# Redesigning a minibinder for a helix-turn-helix transcriptional regulator

The target is a bacterial helix-turn-helix transcriptional regulator.

Target sequence: MAANPELEKFGKQLRKLRKTRELSQEKLAELTGLHRTYIGGIERGERNVSLVNIVRLAKALSVSPSELLKQIE

Starting binder sequence: SSDDNDEVLAVLEAADDAGDDEPLKRAAKRRAESSSGESAEKAINALRLYAMARRSGNEEAKARIRKAVREGKMTGSEVLKILKMILS

Co-folded model of the target and the binder:
């Protein structure tokens, strides 16, 4: 179980939105300029995510940052 | 470090005193140009989130950012919580 529930919630939402757009982790990495392993770690709740990267992910998925944060309390 | 936290807090106060974001932007730019690593990232997150909180008039978010800086907790999970507060 991940030690940080907020990171886990963010990661699950990111994975959901990515899969809805039918993007692989590799394709999302390409669109954001991030490494695939970084995206995988975020989705599993194992990595911190920076403000800049939250914005990059939202843009690549064509959603608002608020949508990415939907499950954050 | 404790010294970085105190410097960041002073810049947050300066922005409030000046009534604008310029001290925050200048400090974030300086750190992005001259520093790397986790400590620099924490400071930059705090400075940028504070600017957002100031522009939105969100005093609760401002207070939470100051507390997180004092406690050294400007990590990814705290960034998520604070950003949610600002955007809500």
């Amino acid at each position: 179980m991940a030690a940080n529930p907020e990171l886990e919630k963010f990661g699950k939402q990111l994975r959901k939105l990515r899969k809805t757009r039918e993007l692989s982790q590799e394709k999302l990495a390409e669109l954001t300029g991030l490494h695939r392993t970084y995206i995988g770690g975020i989705e599993r709740g194992e990595r911190n995510v920076s403000l800049v990267n939250i914005v990059r992910l939202a843009k690549a998925l064509s959603v608002s940052p608020s949508e990415l944060l939907k499950q954050i309390e | 470090s404790s010294d970085d936290n105190d410097e960041v807090l002073a810049v947050l106060e300066a922005a409030d005193d000046a009534g604008d974001d310029e001290p925050l932007k200048r400090a974030a730019k300086r750190r992005a140009e001259s520093s790397s690593g986790e400590s620099a990232e924490k400071a930059i997150n705090a400075l940028r989130l504070y600017a957002m909180a100031r522009r939105s008039g969100n005093e609760e978010a401002k207070a939470r950012i100051r507390k997180a800086v004092r406690e050294g907790k400007m990590t990814g999970s705290e960034v998520l919580k604070i950003l949610k507060m600002i955007l809500s």

All structures and binding changes here come from a model's predictions of each variant's interface, and none is measured.

## Design 1: E41->F and L83->K

Binder E41, in helix 3, grazes target S50, while L83, in helix 5, rests against target L51, I54 and L69. Replacing both is computed to be unfavorable, so the starting design remains the reference, the best so far. The model cannot place the variant reliably. A charged lysine among nonpolar side chains is a plausible cause, though this design does not separate the replacements.

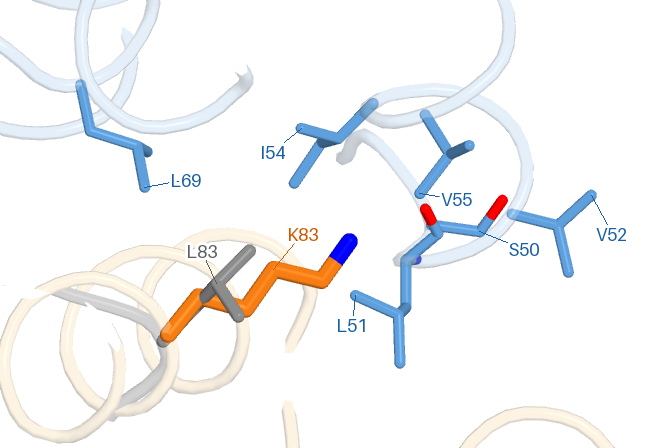
L83->K laid onto the reference pose near target L51, I54 and L69, with the old side chain gray, the new one orange and target residues blue. Each close-up shows one of several predicted models, with close polar atoms joined by dashes; the description keeps to bonds found in a majority of the models.

## Design 2: V79->W and L87->Y

In binder helix 5, V79 brushes target L51 and I54, and L87 lies against target P65. With aromatic rings at both positions, predicted affinity is essentially unchanged, and the reference stays.

W79 hydrogen-bonds to target N48 and meets V49, S50, L51 and I54, while Y87 keeps the P65 contact. However, binder L49 loses target L51, and binder L80 and L83 lose target I54. The bulky indole seems to gain contacts at its neighbors' expense.

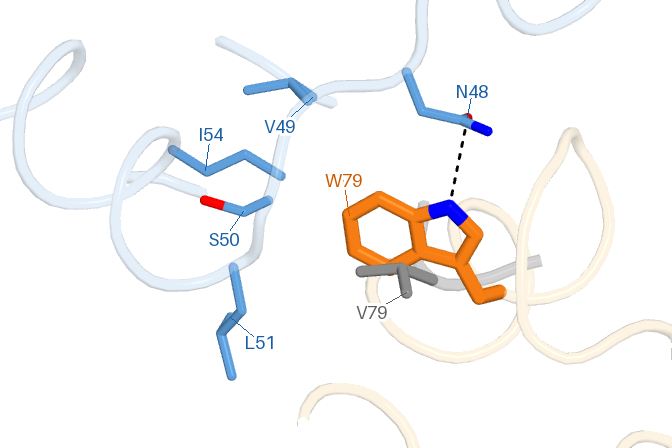
V79->W beside target N48, V49, S50, L51 and I54.

## Design 3: L80->R

Binder L80 projects from helix 5 into a site lined by target E6, L7, F10, I54, L69 and I72. The arginine variant scores below the reference and is dropped. No dependable binding arrangement emerges. Although arginine could in principle pair with target E6, the rest of the site is hydrophobic, and burying a charge there probably costs too much.

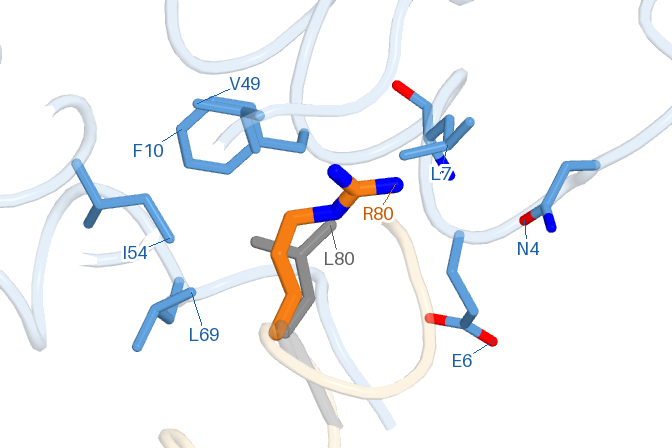
L80->R laid onto the reference pose, among target E6, L7, F10, I54 and L69.

## Design 4: L83->K

Lysine alone now replaces binder L83, the helix 5 partner of target L51, I54 and L69. Predicted affinity falls, and leucine is kept. The model is unsure where this binder sits. The lysine is thus harmful even without E41->F, presumably because the nonpolar patch cannot replace the water around its charged tip.

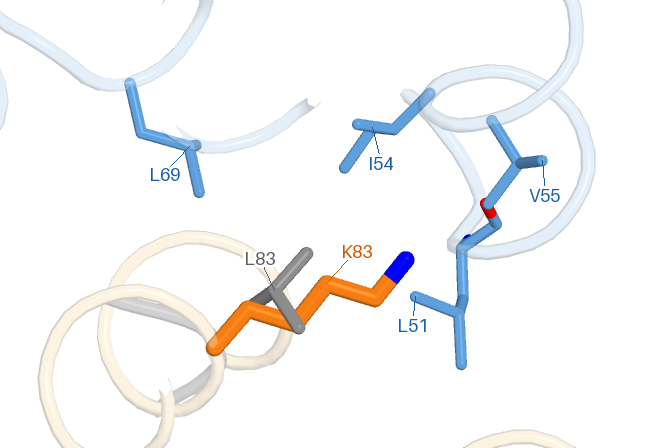
L83->K laid onto the reference pose, facing target L51, I54, V55 and L69.

## Design 5: T75->D and L80->I

Binder T75, in the loop before helix 5, has only a glancing contact with target N48. L80 sits among target E6, L7, F10, I54, L69 and I72. Predicted affinity rises sharply, and this design becomes the reference.

D75 still only skims N48, and I80 keeps E6, F10, L69 and I72 while giving up L7 and I54. In binder helix 3, E41 now settles against target S50, and N45 hydrogen-bonds to the backbone of target L51. Isoleucine preserves hydrophobicity with a different shape, which may let helix 3 seat better, and aspartate may stabilize the start of helix 5. The gain cannot be assigned to either alone.

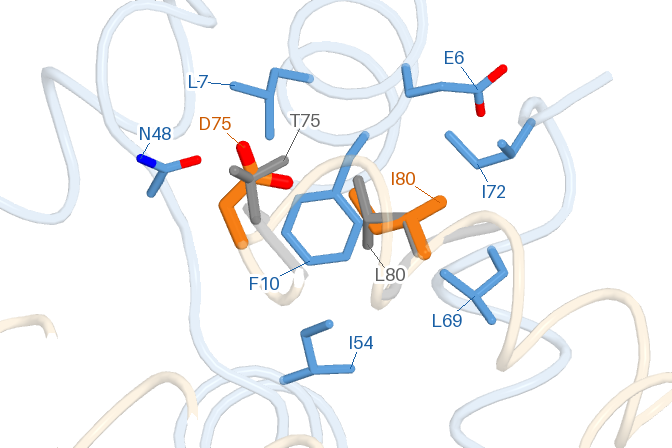
L80->I and T75->D with target E6, F10, N48, L69 and I72.

## Design 6: G76->N

Binder G76 begins helix 5 and hydrogen-bonds through its backbone to target N48. Asparagine here is computed to be strongly unfavorable and is not kept. The prediction yields no trustworthy complex. Glycine's lack of a side chain likely permits a close backbone approach that asparagine obstructs.

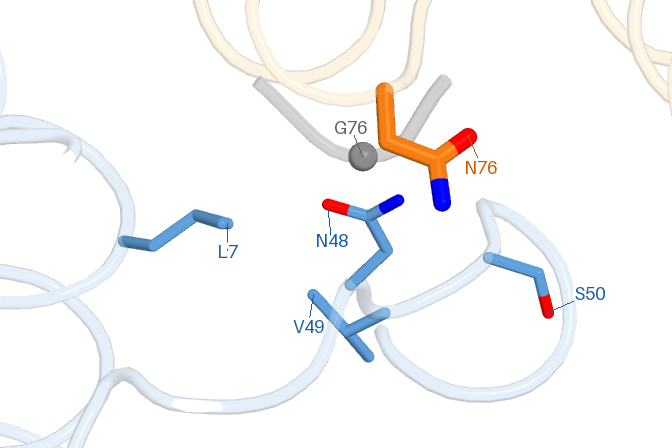
G76->N near target L7, N48, V49 and S50.

## Design 7: R26->L and V79->I

Binder R26, in helix 2, makes no consistent target contact, while V79 leans on target L51 in the current reference. The pair scores far below the reference and is discarded. With the binder's placement uncertain, contacts offer no explanation. The larger isoleucine might crowd the interface, or losing the arginine might disturb the binder's own fold.

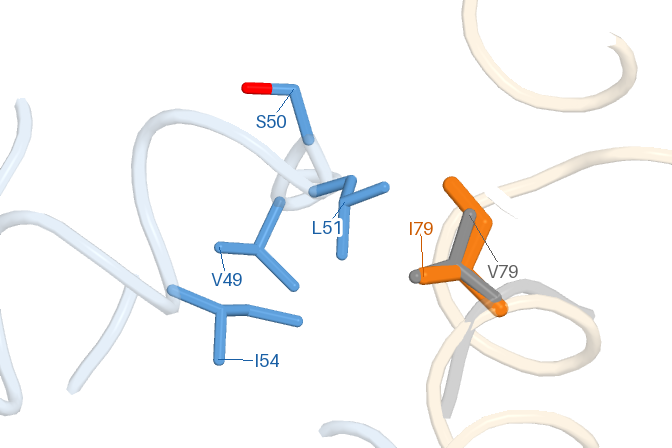
V79->I beside target V49, S50, L51 and I54.

## Design 8: E38->G and L49->H

Both positions lie in binder helix 3, where E38 has no lasting contact with the target and L49 presses against target L51. Predicted affinity falls steeply, leaving the reference in place. The model finds no convincing docking. Glycine may weaken the helix, and histidine is a more polar partner for L51, so either could be responsible.

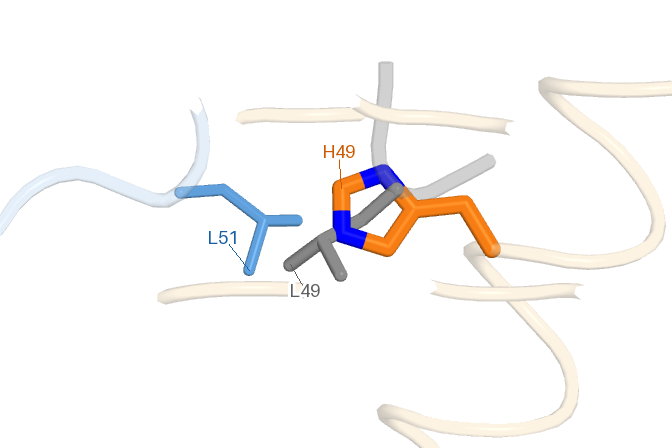
L49->H next to target L51.

## Design 9: E38->F

Binder E38, which has no regular partner on the target, is now replaced by itself. The result scores far below the reference, so glutamate stays. The complex is again poorly defined, and direct contacts do not explain the loss. A negative charge near the start of helix 3 may help stabilize it, a role that neither phenylalanine nor glycine could fill.

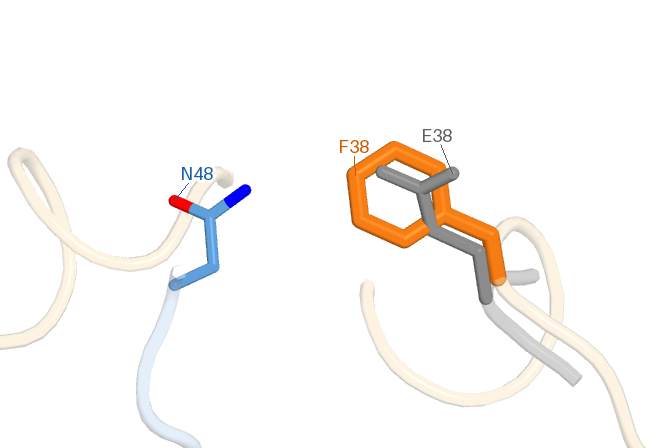
E38->F with target N48.

## Design 10: R48->L

Binder R48, in helix 3, lightly touches target L51 and V52. Leucine is computed to be favorable and joins D75 and I80 in the new reference. L48 touches the same residues just as lightly, so added contacts do not account for the gain. An uncharged, helix-friendly side chain may simply suit the rim of this hydrophobic patch better.

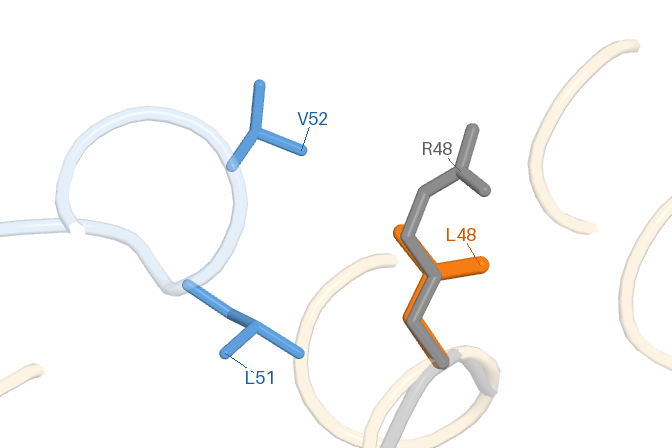
R48->L beside target L51 and V52.

## Design 11: D75->Y and V79->I

Binder loop residue D75 grazes target N48, and V79 contacts target L51 from helix 5. Together the replacements are computed to be highly unfavorable, and neither is carried forward.

Y75 and I79 keep those same contacts, but others shift. Binder E41 gains a hydrogen bond to target S50, binder K84 gains one to the target L69 backbone, and I80 reaches target L7. Meanwhile, binder M52 leaves target L51, and the G76 backbone loses its bond to target N48. These losses may outweigh the gains. V79->I has now appeared in two large declines, but always with another replacement, so its role is unproven.

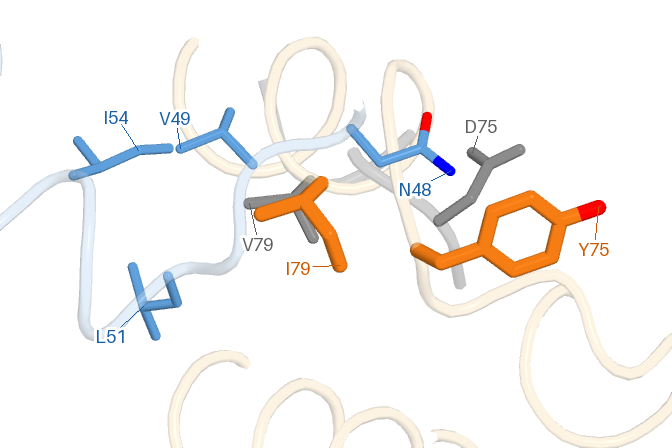
V79->I and D75->Y near target N48, V49, L51 and I54.

## Design 12: S35->G

Binder S35 sits in a loop and does not steadily engage the target. The glycine variant scores about level with the reference, which is retained. G35 makes no steady contact either, suggesting that this side chain matters little to the interface.

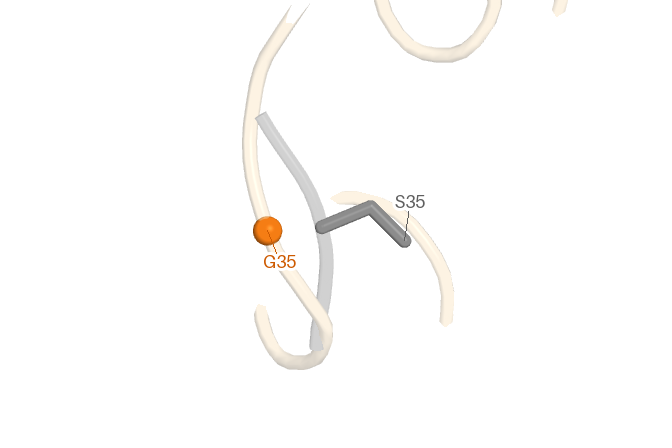
S35->G, with no target residue close enough to draw.

## Design 13: L48->I and L83->M

Binder L48 skims target L51 and V52, while L83 nestles against target L51, I54 and L69. Predicted affinity falls a long way, and both leucines stay. Although the new residues are hydrophobic, the model cannot settle on a bound arrangement. Beta-branched isoleucine may suit helix 3 less well, or flexible methionine may fill the patch less firmly.

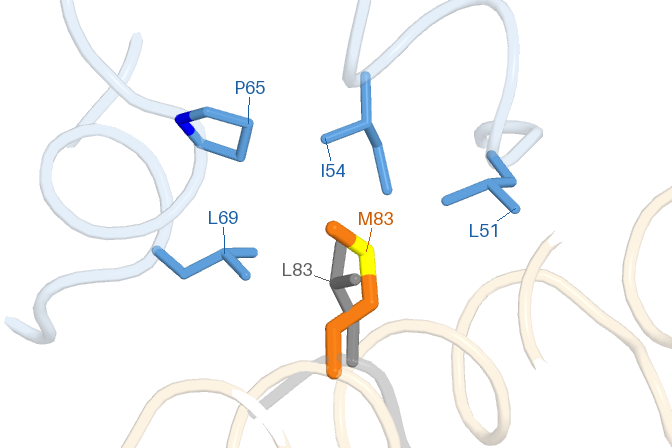
L83->M facing target L51, I54, P65 and L69.

## Design 14: E41->N and K81->Q

Binder E41 lies against target S50, and K81, in helix 5, against target E6. This design scores below the reference and is set aside. The shorter N41 has no steady target contact, while Q81 still meets E6 but lacks a positive charge. Losing the S50 contact, the charge attraction or both could explain the decline.

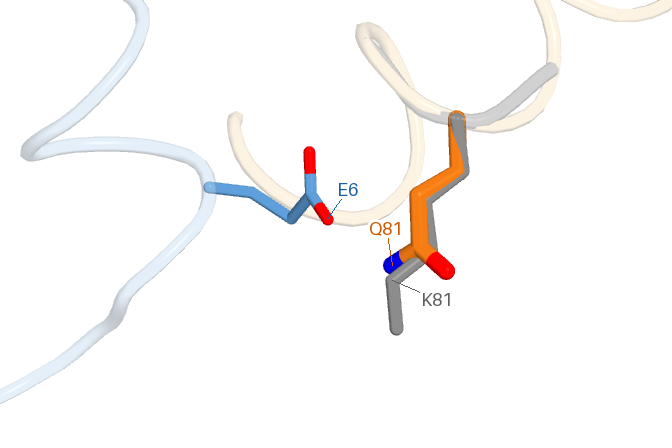
K81->Q next to target E6.

## Design 15: K81->D

Aspartate replaces binder K81, the helix 5 neighbor of target E6. Predicted affinity falls sharply, and lysine is retained. D81 puts a negative charge close to that of E6, making repulsion the likely cause. A preference for positive charge here would also fit design 14.

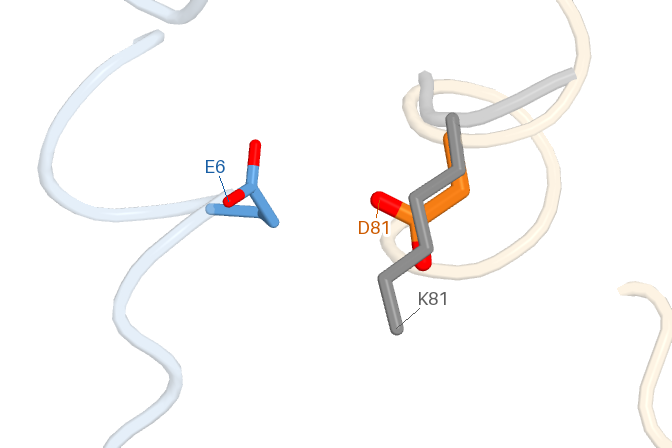
K81->D next to target E6.

## Design 16: D6->E

Binder D6, in helix 1, has no persistent target contact. The glutamate variant scores above the reference and takes its place.

The binder's new E6 also makes no steady contact, but I80 picks up target L7 and binder K84 hydrogen-bonds to the target L69 backbone. Both contacts also appear in design 11, so they do not guarantee a gain. Glutamate favors helices more than aspartate does, and the effect may be indirect, through the binder's fold.

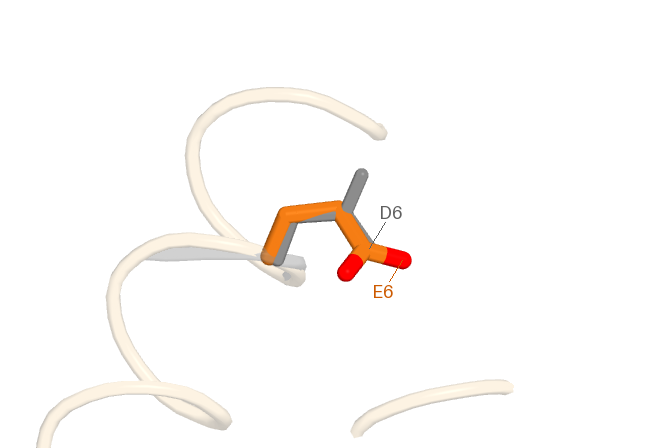
Binder D6->E, with no target residue near enough to show.

## Design 17: L83->Y

Tyrosine replaces binder L83 where helix 5 meets target L51, I54 and L69. Predicted affinity holds about steady, and the reference is unchanged. Y83 keeps those partners and adds target P65. Its ring apparently supplies the nonpolar surface this patch needs, though the longer reach brings no clear benefit.

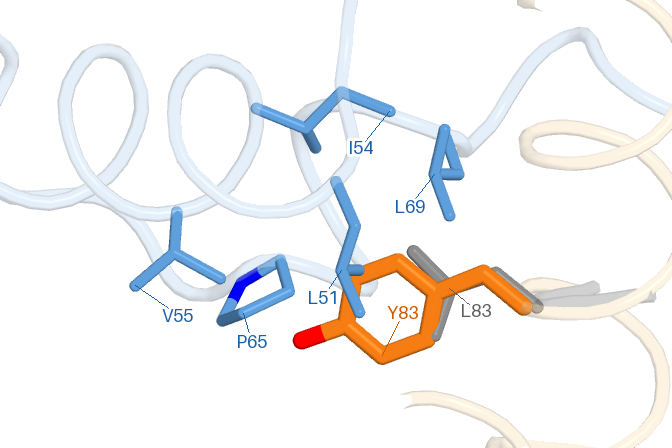
L83->Y among target L51, I54, V55, P65 and L69.

## The final design and what the predictions favor

Design 16 is the best overall. It carries D6->E, R48->L, T75->D and L80->I, scores far above the starting design and has a confidently predicted interface.

Final binder sequence: SSDDNEEVLAVLEAADDAGDDEPLKRAAKRRAESSSGESAEKAINALLLYAMARRSGNEEAKARIRKAVREGKMDGSEVIKILKMILS

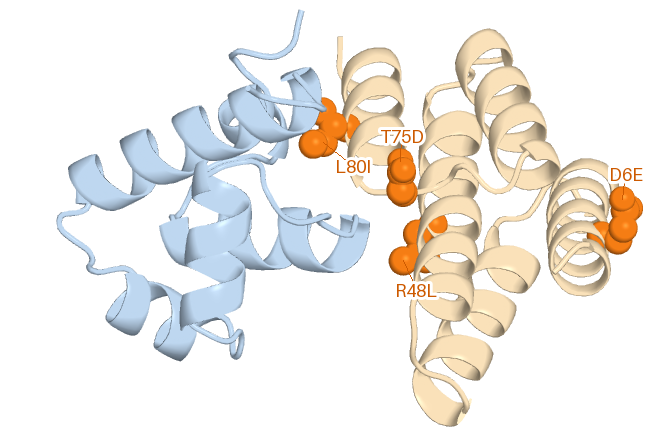
The final complex, with the target pale blue, the binder pale orange and the side chains that differ from the start as orange spheres.

The predictions favor a hydrophobic face on binder helix 5, supported by helix 3. I80 occupies the site formed by target E6, L7, F10, V49, L69 and I72, though isoleucine's advantage is seen only together with D75. Position 83 covers target L51, I54 and L69 about equally well with leucine or tyrosine, and L87 meets target P65. Binder L49, M52 and V79 gather around target L51, with leucine preferred to arginine at nearby position 48.

Polar contacts surround this core. Binder G76 hydrogen-bonds through its backbone to target N48 and appears best left as glycine. Binder S77 bonds to target N4, N45 to the target L51 backbone, and K84 to the backbones of target L69 and I72. Binder E41 rests on target S50, and lysine is favored at position 81, beside target E6.

The predictions argue against positive charge at binder positions 80 and 83, negative charge at 81 and added bulk at 76. They also call for care away from the main contacts, where glutamate is favored at binder positions 6 and 38 despite having no steady partner on the target.